# Reading a minibinder's interface, change by change

The target is an SGNH hydrolase-type esterase domain-containing protein from Actinomycetes.

Target sequence: MITVLIGSNDARASLAGYPVERAMKRKQLPERPSADWFQQCLGNVVERLRTRTDATIALLSLPVLGQQLDGAAARASQAYSRMIAEVASVKEASYPPLHERQTEELRQADPTPIPYRDPTPAASASVLVRRALLRRSLDTVSRRRGLVLTTDHVHQNSRGAALVAEVIDTWLRTRSV

Starting binder sequence: MSEEQRRLRERLTEILLAGSLPDPDGDGDSVNVIRPSDLGADPDDDDNALIVILAQDTATFDPEQVRRS

Here is the predicted structure of the unmutated complex.
Amino acid sequence: MITVLIGSNDARASLAGYPVERAMKRKQLPERPSADWFQQCLGNVVERLRTRTDATIALLSLPVLGQQLDGAAARASQAYSRMIAEVASVKEASYPPLHERQTEELRQADPTPIPYRDPTPAASASVLVRRALLRRSLDTVSRRRGLVLTTDHVHQNSRGAALVAEVIDTWLRTRSV
Amino acid sequence: MSEEQRRLRERLTEILLAGSLPDPDGDGDSVNVIRPSDLGADPDDDDNALIVILAQDTATFDPEQVRRS
Repeated sequence: MITVLIGSNDARASLAGYPVERAMKRKQLPERPSADWFQQCLGNVVERLRTRTDATIALLSLPVLGQQLDGAAARASQAYSRMIAEVASVKEASYPPLHERQTEELRQADPTPIPYRDPTPAASASVLVRRALLRRSLDTVSRRRGLVLTTDHVHQNSRGAALVAEVIDTWLRTRSV
Repeated sequence: MSEEQRRLRERLTEILLAGSLPDPDGDGDSVNVIRPSDLGADPDDDDNALIVILAQDTATFDPEQVRRS
């Protein structure tokens, strides 16, 4: 079984303030990101995985960008999630509904209406940490910023990551039926 | 929720959180291959690997990253 969560940067690239030219150079992207390019690349992800495995493939919808559900960032992650659902349908892959789950969580939390800002300048988080202490540090950053699911409008805090785990686990438990 | 299910979700949450950290380059391109043994299950099940890919750009996806080591 293979679960794929991919495309958050593609959705970010559709938003104002994303440094498209810098990202293309750093990542050696062969083409400027676009909705059509994203769908083509995602279809290729599914096909290339199938040439290598017999695994069941699931394409997760994207994490919510920002936390204003009526804002441009959340609409972009929703639109790209609908493209993921379409690719999953055409390619006969599963679609675990992460964006929908995070949308529900945000509605219930009724978060502070903080405008989306692209976190293009990287935090100096060169230390990859699996310990609860780093988790608490990231959650402290989120609380100080008024962010419910993310540390920086894009990257998950412990609550955001727990929803990803929930959606994956739910899919794993229901795929046998 | 069973105690096994709770442990699975907690372990998966920790791995996903580590994979979601900002990259110094600001693109967040990380690939996490997660196997049943990484979640505390039987390593004999690793041939049916649970693979979680946290790559941010679809154009940079390399299926060689999914290969078992």

Every structure and binding outcome here is a computed prediction, not an experimental observation.

## 1. A55N+E64K+R67N

Does the A55N+E64K+R67N candidate gain or lose affinity for the target? It is predicted to lose a great deal, and the model cannot place it reliably.

In the starting binder, strand residue Ala55 and loop residue Arg67 make no steady contact, while loop residue Glu64 forms a salt bridge with target Arg52. A lysine there could repel that arginine, but the three changes cannot be judged separately. The starting design remains the parent sequence.

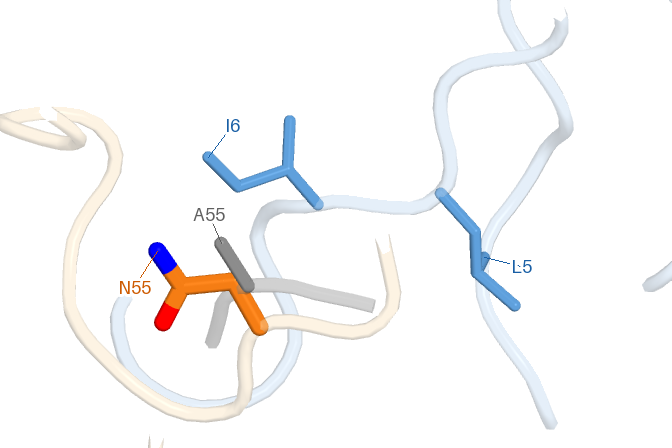
A55N beside target Leu5 and Ile6, with the old side chain gray, the new one orange and target residues blue. The close-ups each come from a single predicted structure, whose polar contacts are dashed; only those that persist from model to model count as bonds in the text.

## 2. L12Q

What is the expected binding outcome of L12Q? Probably much weaker binding, again without a dependable bound arrangement.

Leu12, in the binder's first helix, rests against target Ala165 and Ile168. Glutamine's polar amide is likely a poor match for this nonpolar patch, and leucine stays.

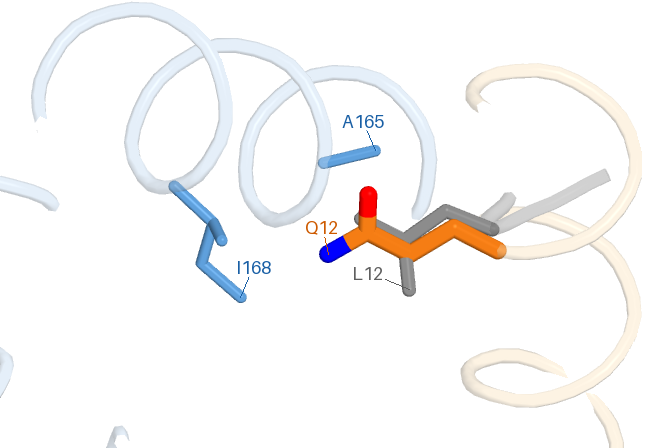
L12Q with target Ala165 and Ile168.

## 3. L54Q

How does L54Q fare against the target compared with the parent sequence? It is predicted to fare about equally.

Leucine and glutamine alike only graze target Leu5 from this binder strand position, which may explain the tolerance. Nearby, binder Ile51 gains a backbone hydrogen bond with target Met1, and binder Ile53 meets target Ile2 and Leu49, without evident benefit. The change is not kept.

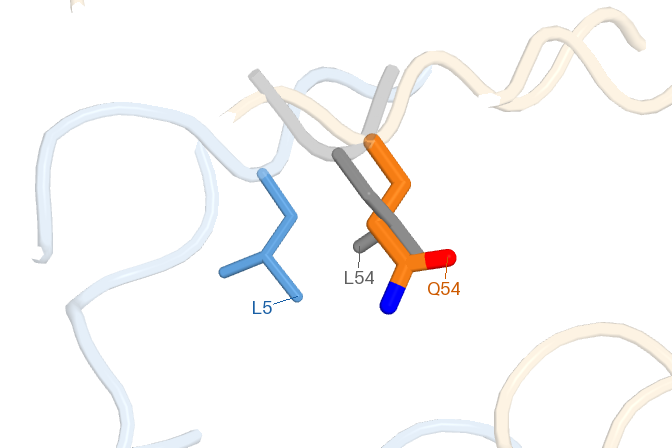
L54Q next to target Leu5.

## 4. Q5H+T13F+P22F

With Q5H+T13F+P22F, does predicted binding drop? Yes, steeply, and no trustworthy complex emerges.

In the parent sequence's first helix, Gln5 hydrogen-bonds to target Asp169 and touches Arg173, while Thr13 sits against target Ala161 and Ala162. Binder loop residue Pro22 meets target His155. Phenylalanine may be too bulky for threonine's place, though any of the changes could be responsible. All are discarded.

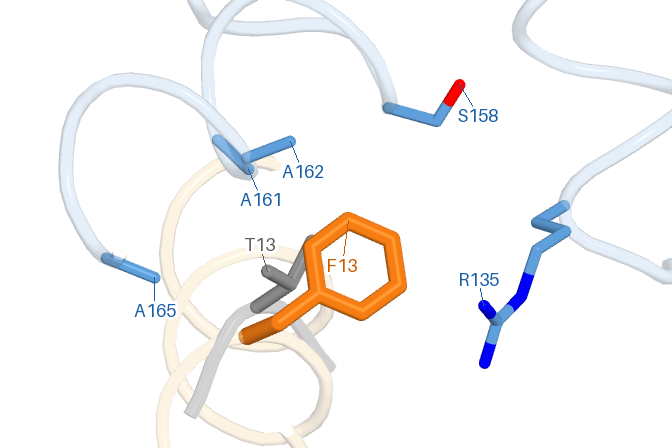
T13F among target Arg135, Ser158, Ala161, Ala162 and Ala165.

## 5. L17Y

Is L17Y positive, negative or null for predicted affinity? Positive, most likely.

Binder Leu17, just beyond the first helix, touches target Arg135, Leu138, Asn157 and Ser158. Tyrosine gives up Arg135, keeps the others and adds a hydrogen bond to the backbone of Leu138. A ring with a polar tip plausibly suits this mix of greasy and polar neighbors. L17Y joins the parent sequence.

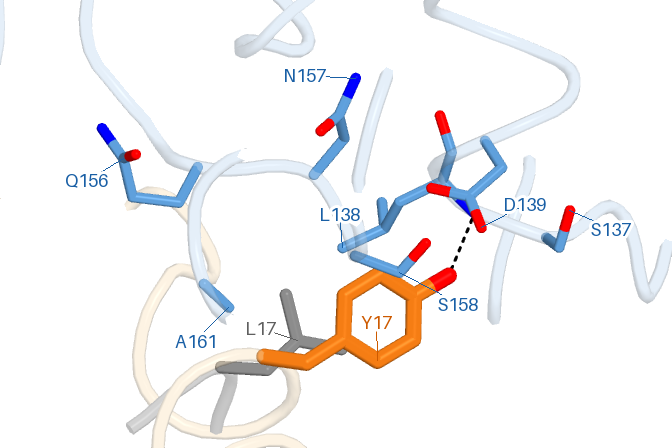
L17Y with nearby target residues, including Leu138, Asn157 and Ser158.

## 6. L16F

If we introduce L16F, should we expect the binder to improve? Yes, a large improvement is expected.

From the binder's first helix, Leu16 contacts target Val164 and Ala165. Phenylalanine keeps Val164 and trades Ala165 for Leu5, Ala161 and Ile168. The larger ring seems to fill a hydrophobic space between a target strand and helix. Binder Leu50 also gains contact with target Met1. L16F is carried forward alongside L17Y.

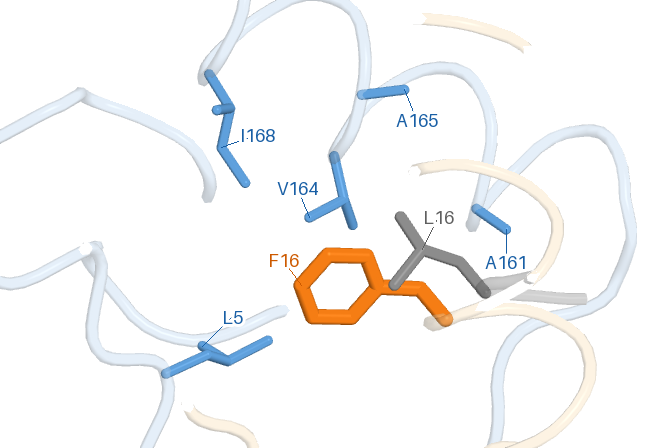
L16F amid target Leu5, Ala161, Val164, Ala165 and Ile168.

## 7. E64Q

Does E64Q gain or lose affinity? Neither; predicted affinity is essentially unchanged.

Binder Glu64's salt bridge with target Arg52 becomes a simple contact from neutral glutamine. The charge pair therefore appears dispensable, perhaps because water competes for it. The parent sequence retains glutamate.

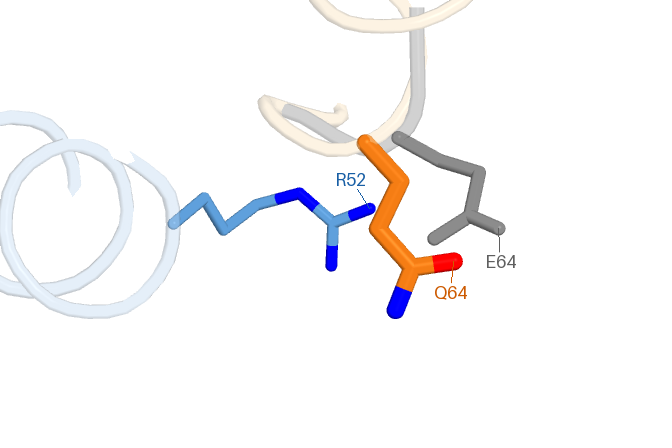
E64Q beside target Arg52.

## 8. L50Y+A55Q+F61L

What binding outcome should we expect from L50Y+A55Q+F61L? Probably diminished binding.

In the binder's strand, Tyr50 keeps leucine's contact with target Leu172 but loses Met1. Gln55 preserves alanine's contacts with target Leu5 and Ile6 and adds a backbone hydrogen bond with Gly7. In the following loop, Phe61 lies against target Ile6 and Val45, whereas leucine finds no steady partner.

Binder Val66 also leaves target Leu49. Lost hydrophobic contact may outweigh the extra backbone bonding, and the candidate is set aside.

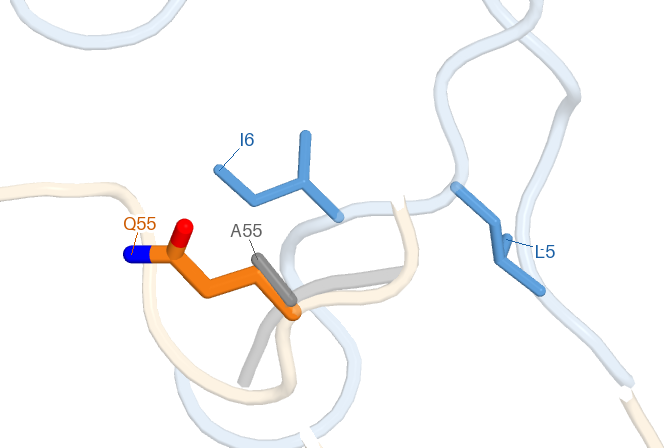
A55Q near target Leu5 and Ile6.

## 9. Q56N

How does Q56N compare with the parent sequence? Its modelled binding is about the same.

Binder loop residue Gln56 only brushes the target from Gly7 to Asp10. The shorter asparagine settles against target Asn9 and forms a backbone hydrogen bond with it. These added contacts bring no clear advantage, so glutamine remains.

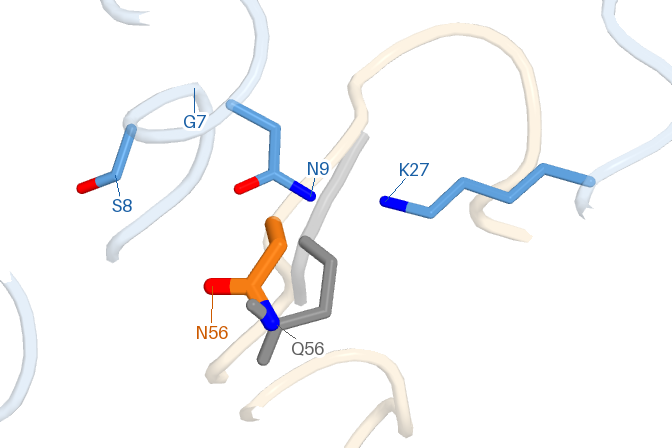
Q56N with target Gly7, Ser8, Asn9 and Lys27.

## 10. L12Q+A49V+R67M

Does binding drop with L12Q+A49V+R67M? Yes, it is predicted to drop sharply.

This time binder Gln12 retains leucine's contacts with target Ala165 and Ile168 and even hydrogen-bonds to Asp169. In the binder's loops, Val49 keeps alanine's backbone bond with target Met1, and Met67 touches target Arg52, removing the like-charge encounter that Arg67 has there.

The contacts look harmless, but L12Q alone is also predicted to be very damaging, making polarity at position 12 the leading suspect. Nothing is kept.

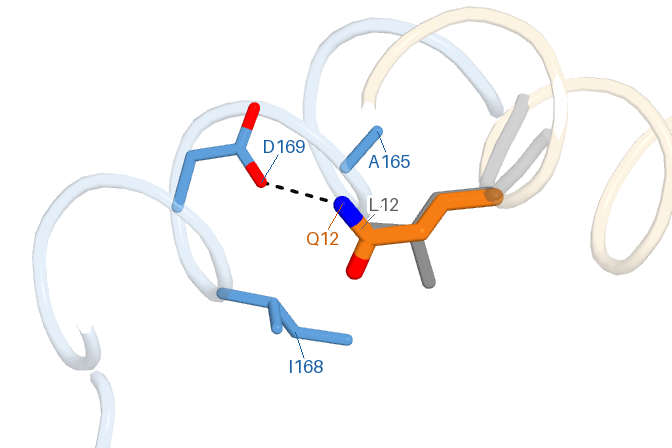
L12Q with target Ala165, Ile168 and Asp169.

## 11. A59R+P63V+R68L

Would you rate A59R+P63V+R68L as positive, negative or null for affinity? Positive, according to the prediction.

All three lie in the binder's closing loop. Ala59 touches target Pro30 and Trp37; arginine lies along Leu29, Pro33 and Trp37 and forms a salt bridge with Asp10. Val63 keeps proline's contacts with target Arg48 and Leu49, adding Val45 and a backbone hydrogen bond to Arg52. Leu68 reaches target Arg52 and Thr53, where arginine has no stable contact.

Broader packing and the new charge pair probably help, although binder Glu64 loses its bridge to target Arg52. The credit belongs to the set, which enters the parent sequence.

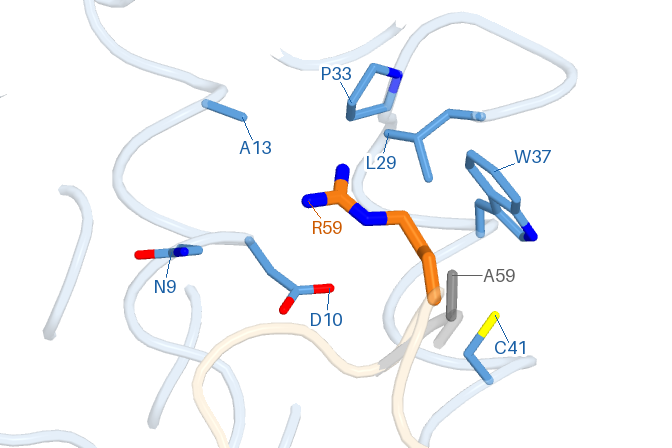
A59R with surrounding target residues, including Asp10, Leu29, Pro33 and Trp37.

## 12. G19M+T60V+F61Y

Should we expect G19M+T60V+F61Y to improve the binder? No, expect a large decline.

Among these binder loop positions, Gly19 skims target Leu138, and methionine merely skims Gln156 instead. Val60 adds target Leu29 to threonine's contact with Lys27. Tyr61 meets target Ile6 and Val45 just as phenylalanine does.

Elsewhere, binder Gly26 loses its hydrogen bond to target His155, and binder Asp27 its salt bridge with target Arg26. Lost glycine flexibility or a hydroxyl in greasy surroundings could be costly, but the cause is unresolved. The parent sequence stands.

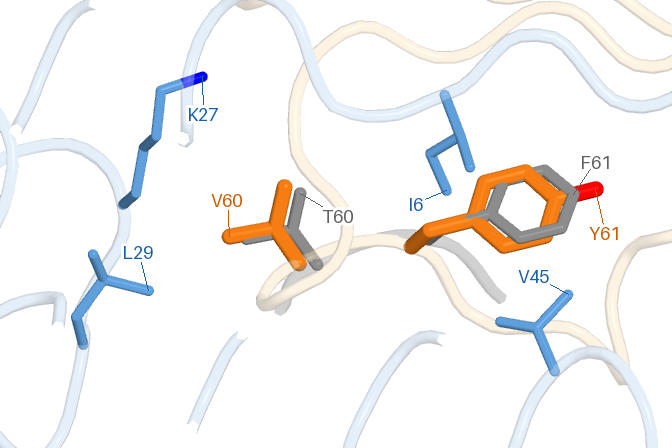
F61Y and T60V with target Ile6, Lys27, Leu29 and Val45.

## 13. P24E+R59A+V63I

Does P24E+R59A+V63I gain or lose affinity? It is predicted to lose affinity.

Binder loop position 24 has no steady partner as either proline or glutamate. Returning binder position 59 to alanine keeps target Trp37 but gives up Leu29, Pro33 and the Asp10 salt bridge. Binder Ile63 still touches target Arg48 and Leu49, but loses Val45 and the hydrogen bond to Arg52.

This fits a useful role for binder Arg59 and Val63 without separating them. Both stay.

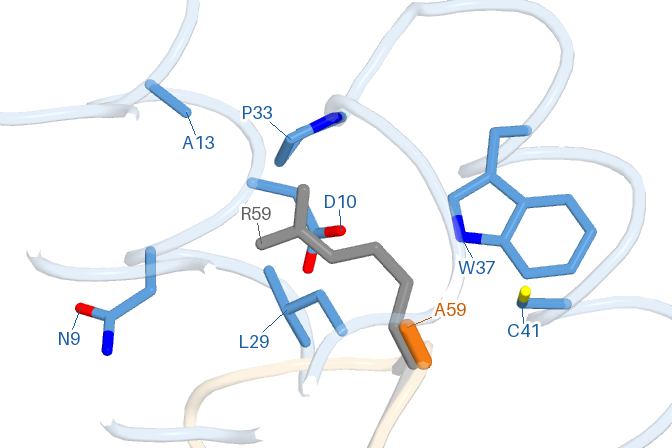
R59A with nearby target residues, including Asp10, Leu29, Pro33 and Trp37.

## 14. R9L+L50F+E64M

What is the likely binding outcome of R9L+L50F+E64M? Probably greatly diminished binding.

Arg9, in the binder's first helix, forms a salt bridge with target Asp169 and touches Ala165 and Glu166; leucine loses the bridge and the Glu166 contact. Binder Phe50 adds target Thr3 and Ile168 to leucine's Met1 and Leu172. Binder Glu64, now paired with target Arg48, becomes a methionine with no lasting contact.

Since E64Q is tolerated in an earlier parent sequence, removing arginine from an acidic patch is a plausible, unproven cause. The candidate is dropped.

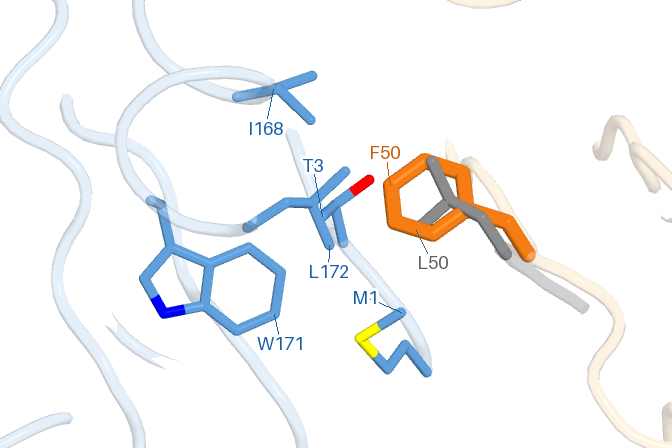
L50F among target Met1, Thr3, Ile168, Trp171 and Leu172.

## 15. G26Q+L50F+R59Y

How does G26Q+L50F+R59Y fare beside the parent sequence? It is predicted to fare worse.

Binder loop residue Gly26 makes a backbone hydrogen bond to target His155, which glutamine loses. Binder Phe50 again spreads onto target Thr3 and Ile168. Binder Tyr59 keeps arginine's neighbors and adds target Cys41, but cannot form the Asp10 salt bridge.

Binder Ala49 and Val63 also lose backbone hydrogen bonds. Extra aromatic contact apparently fails to compensate for the polar losses, and none of the changes is adopted.

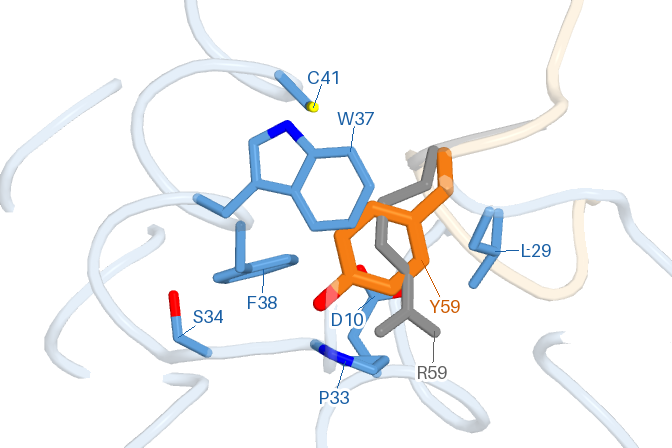
R59Y with surrounding target residues, including Asp10, Leu29, Pro33, Trp37 and Cys41.

## 16. D25N

Does D25N make binding drop? No, it holds steady in the prediction.

Binder loop residue Asp25 now has only glancing contact with target Arg26, Pro121 and His155, while asparagine leans on Pro121. The starting design's salt bridge with Arg26 is already absent, so removing the charge probably costs little. Aspartate is retained.

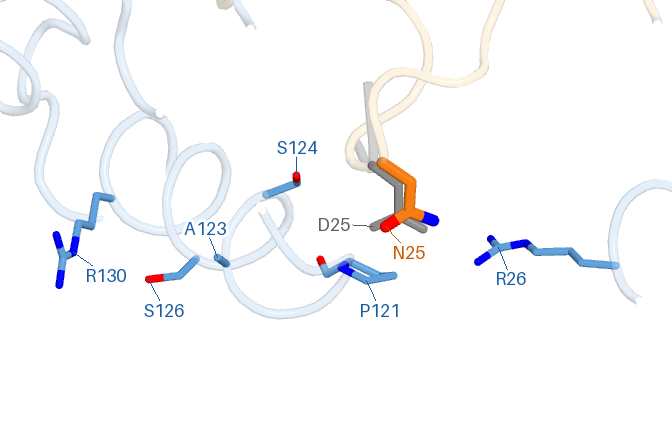
D25N with nearby target residues, including Arg26 and Pro121.

## 17. I51W

Is I51W positive, negative or null for predicted affinity? Null, most likely.

Binder strand residue Ile51 pairs with the backbone of target Met1 and Thr3 and touches Ile2. Tryptophan preserves all this and adds a hydrogen bond to Thr3. The position seems to work mainly through its backbone, leaving little for a larger side chain to contribute. Isoleucine stays.

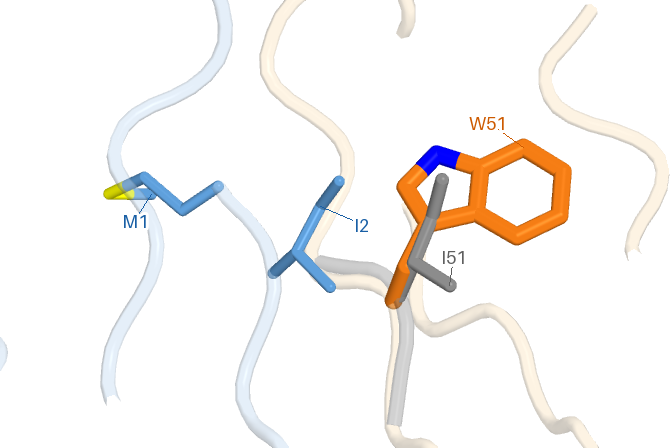
I51W beside target Met1 and Ile2.

## What this target wants

The best design carries L16F+L17Y+A59R+P63V+R68L. It is predicted to bind far better than the starting design, with a confidently modelled interface.

Final binder sequence: MSEEQRRLRERLTEIFYAGSLPDPDGDGDSVNVIRPSDLGADPDDDDNALIVILAQDTRTFDVEQVRLS

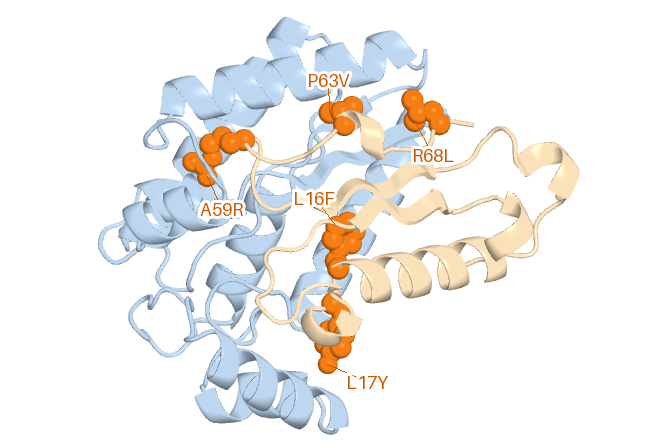
The final complex, with the target pale blue, the binder pale orange and side chains that differ from the start as orange spheres.

The predictions favor a binder helix that covers the target's nonpolar patch around Ala165 and Ile168, with leucine at position 12 and phenylalanine at 16 reaching toward target Leu5. Tyrosine suits binder position 17, beside target Leu138, Asn157 and Ser158. A binder strand pairs with the target's backbone from Met1 to Leu5, and tolerates tryptophan at 51 and, in the starting design, glutamine at 54.

Evidence from combined changes is less certain. It favors binder arginines at 9 and 59, facing target Asp169 and Asp10, and hydrophobic Phe61, Val63 and Leu68 along the target surface from Val45 to Thr53. The negative charges at binder positions 25 and 64 appear optional.

Above all, the predictions argue against polar glutamine at binder position 12. More tentatively, they discourage aromatic residues at 13 and 50, replacing Phe61 or the glycines at 19 and 26, and trading either arginine's salt bridge for more nonpolar surface.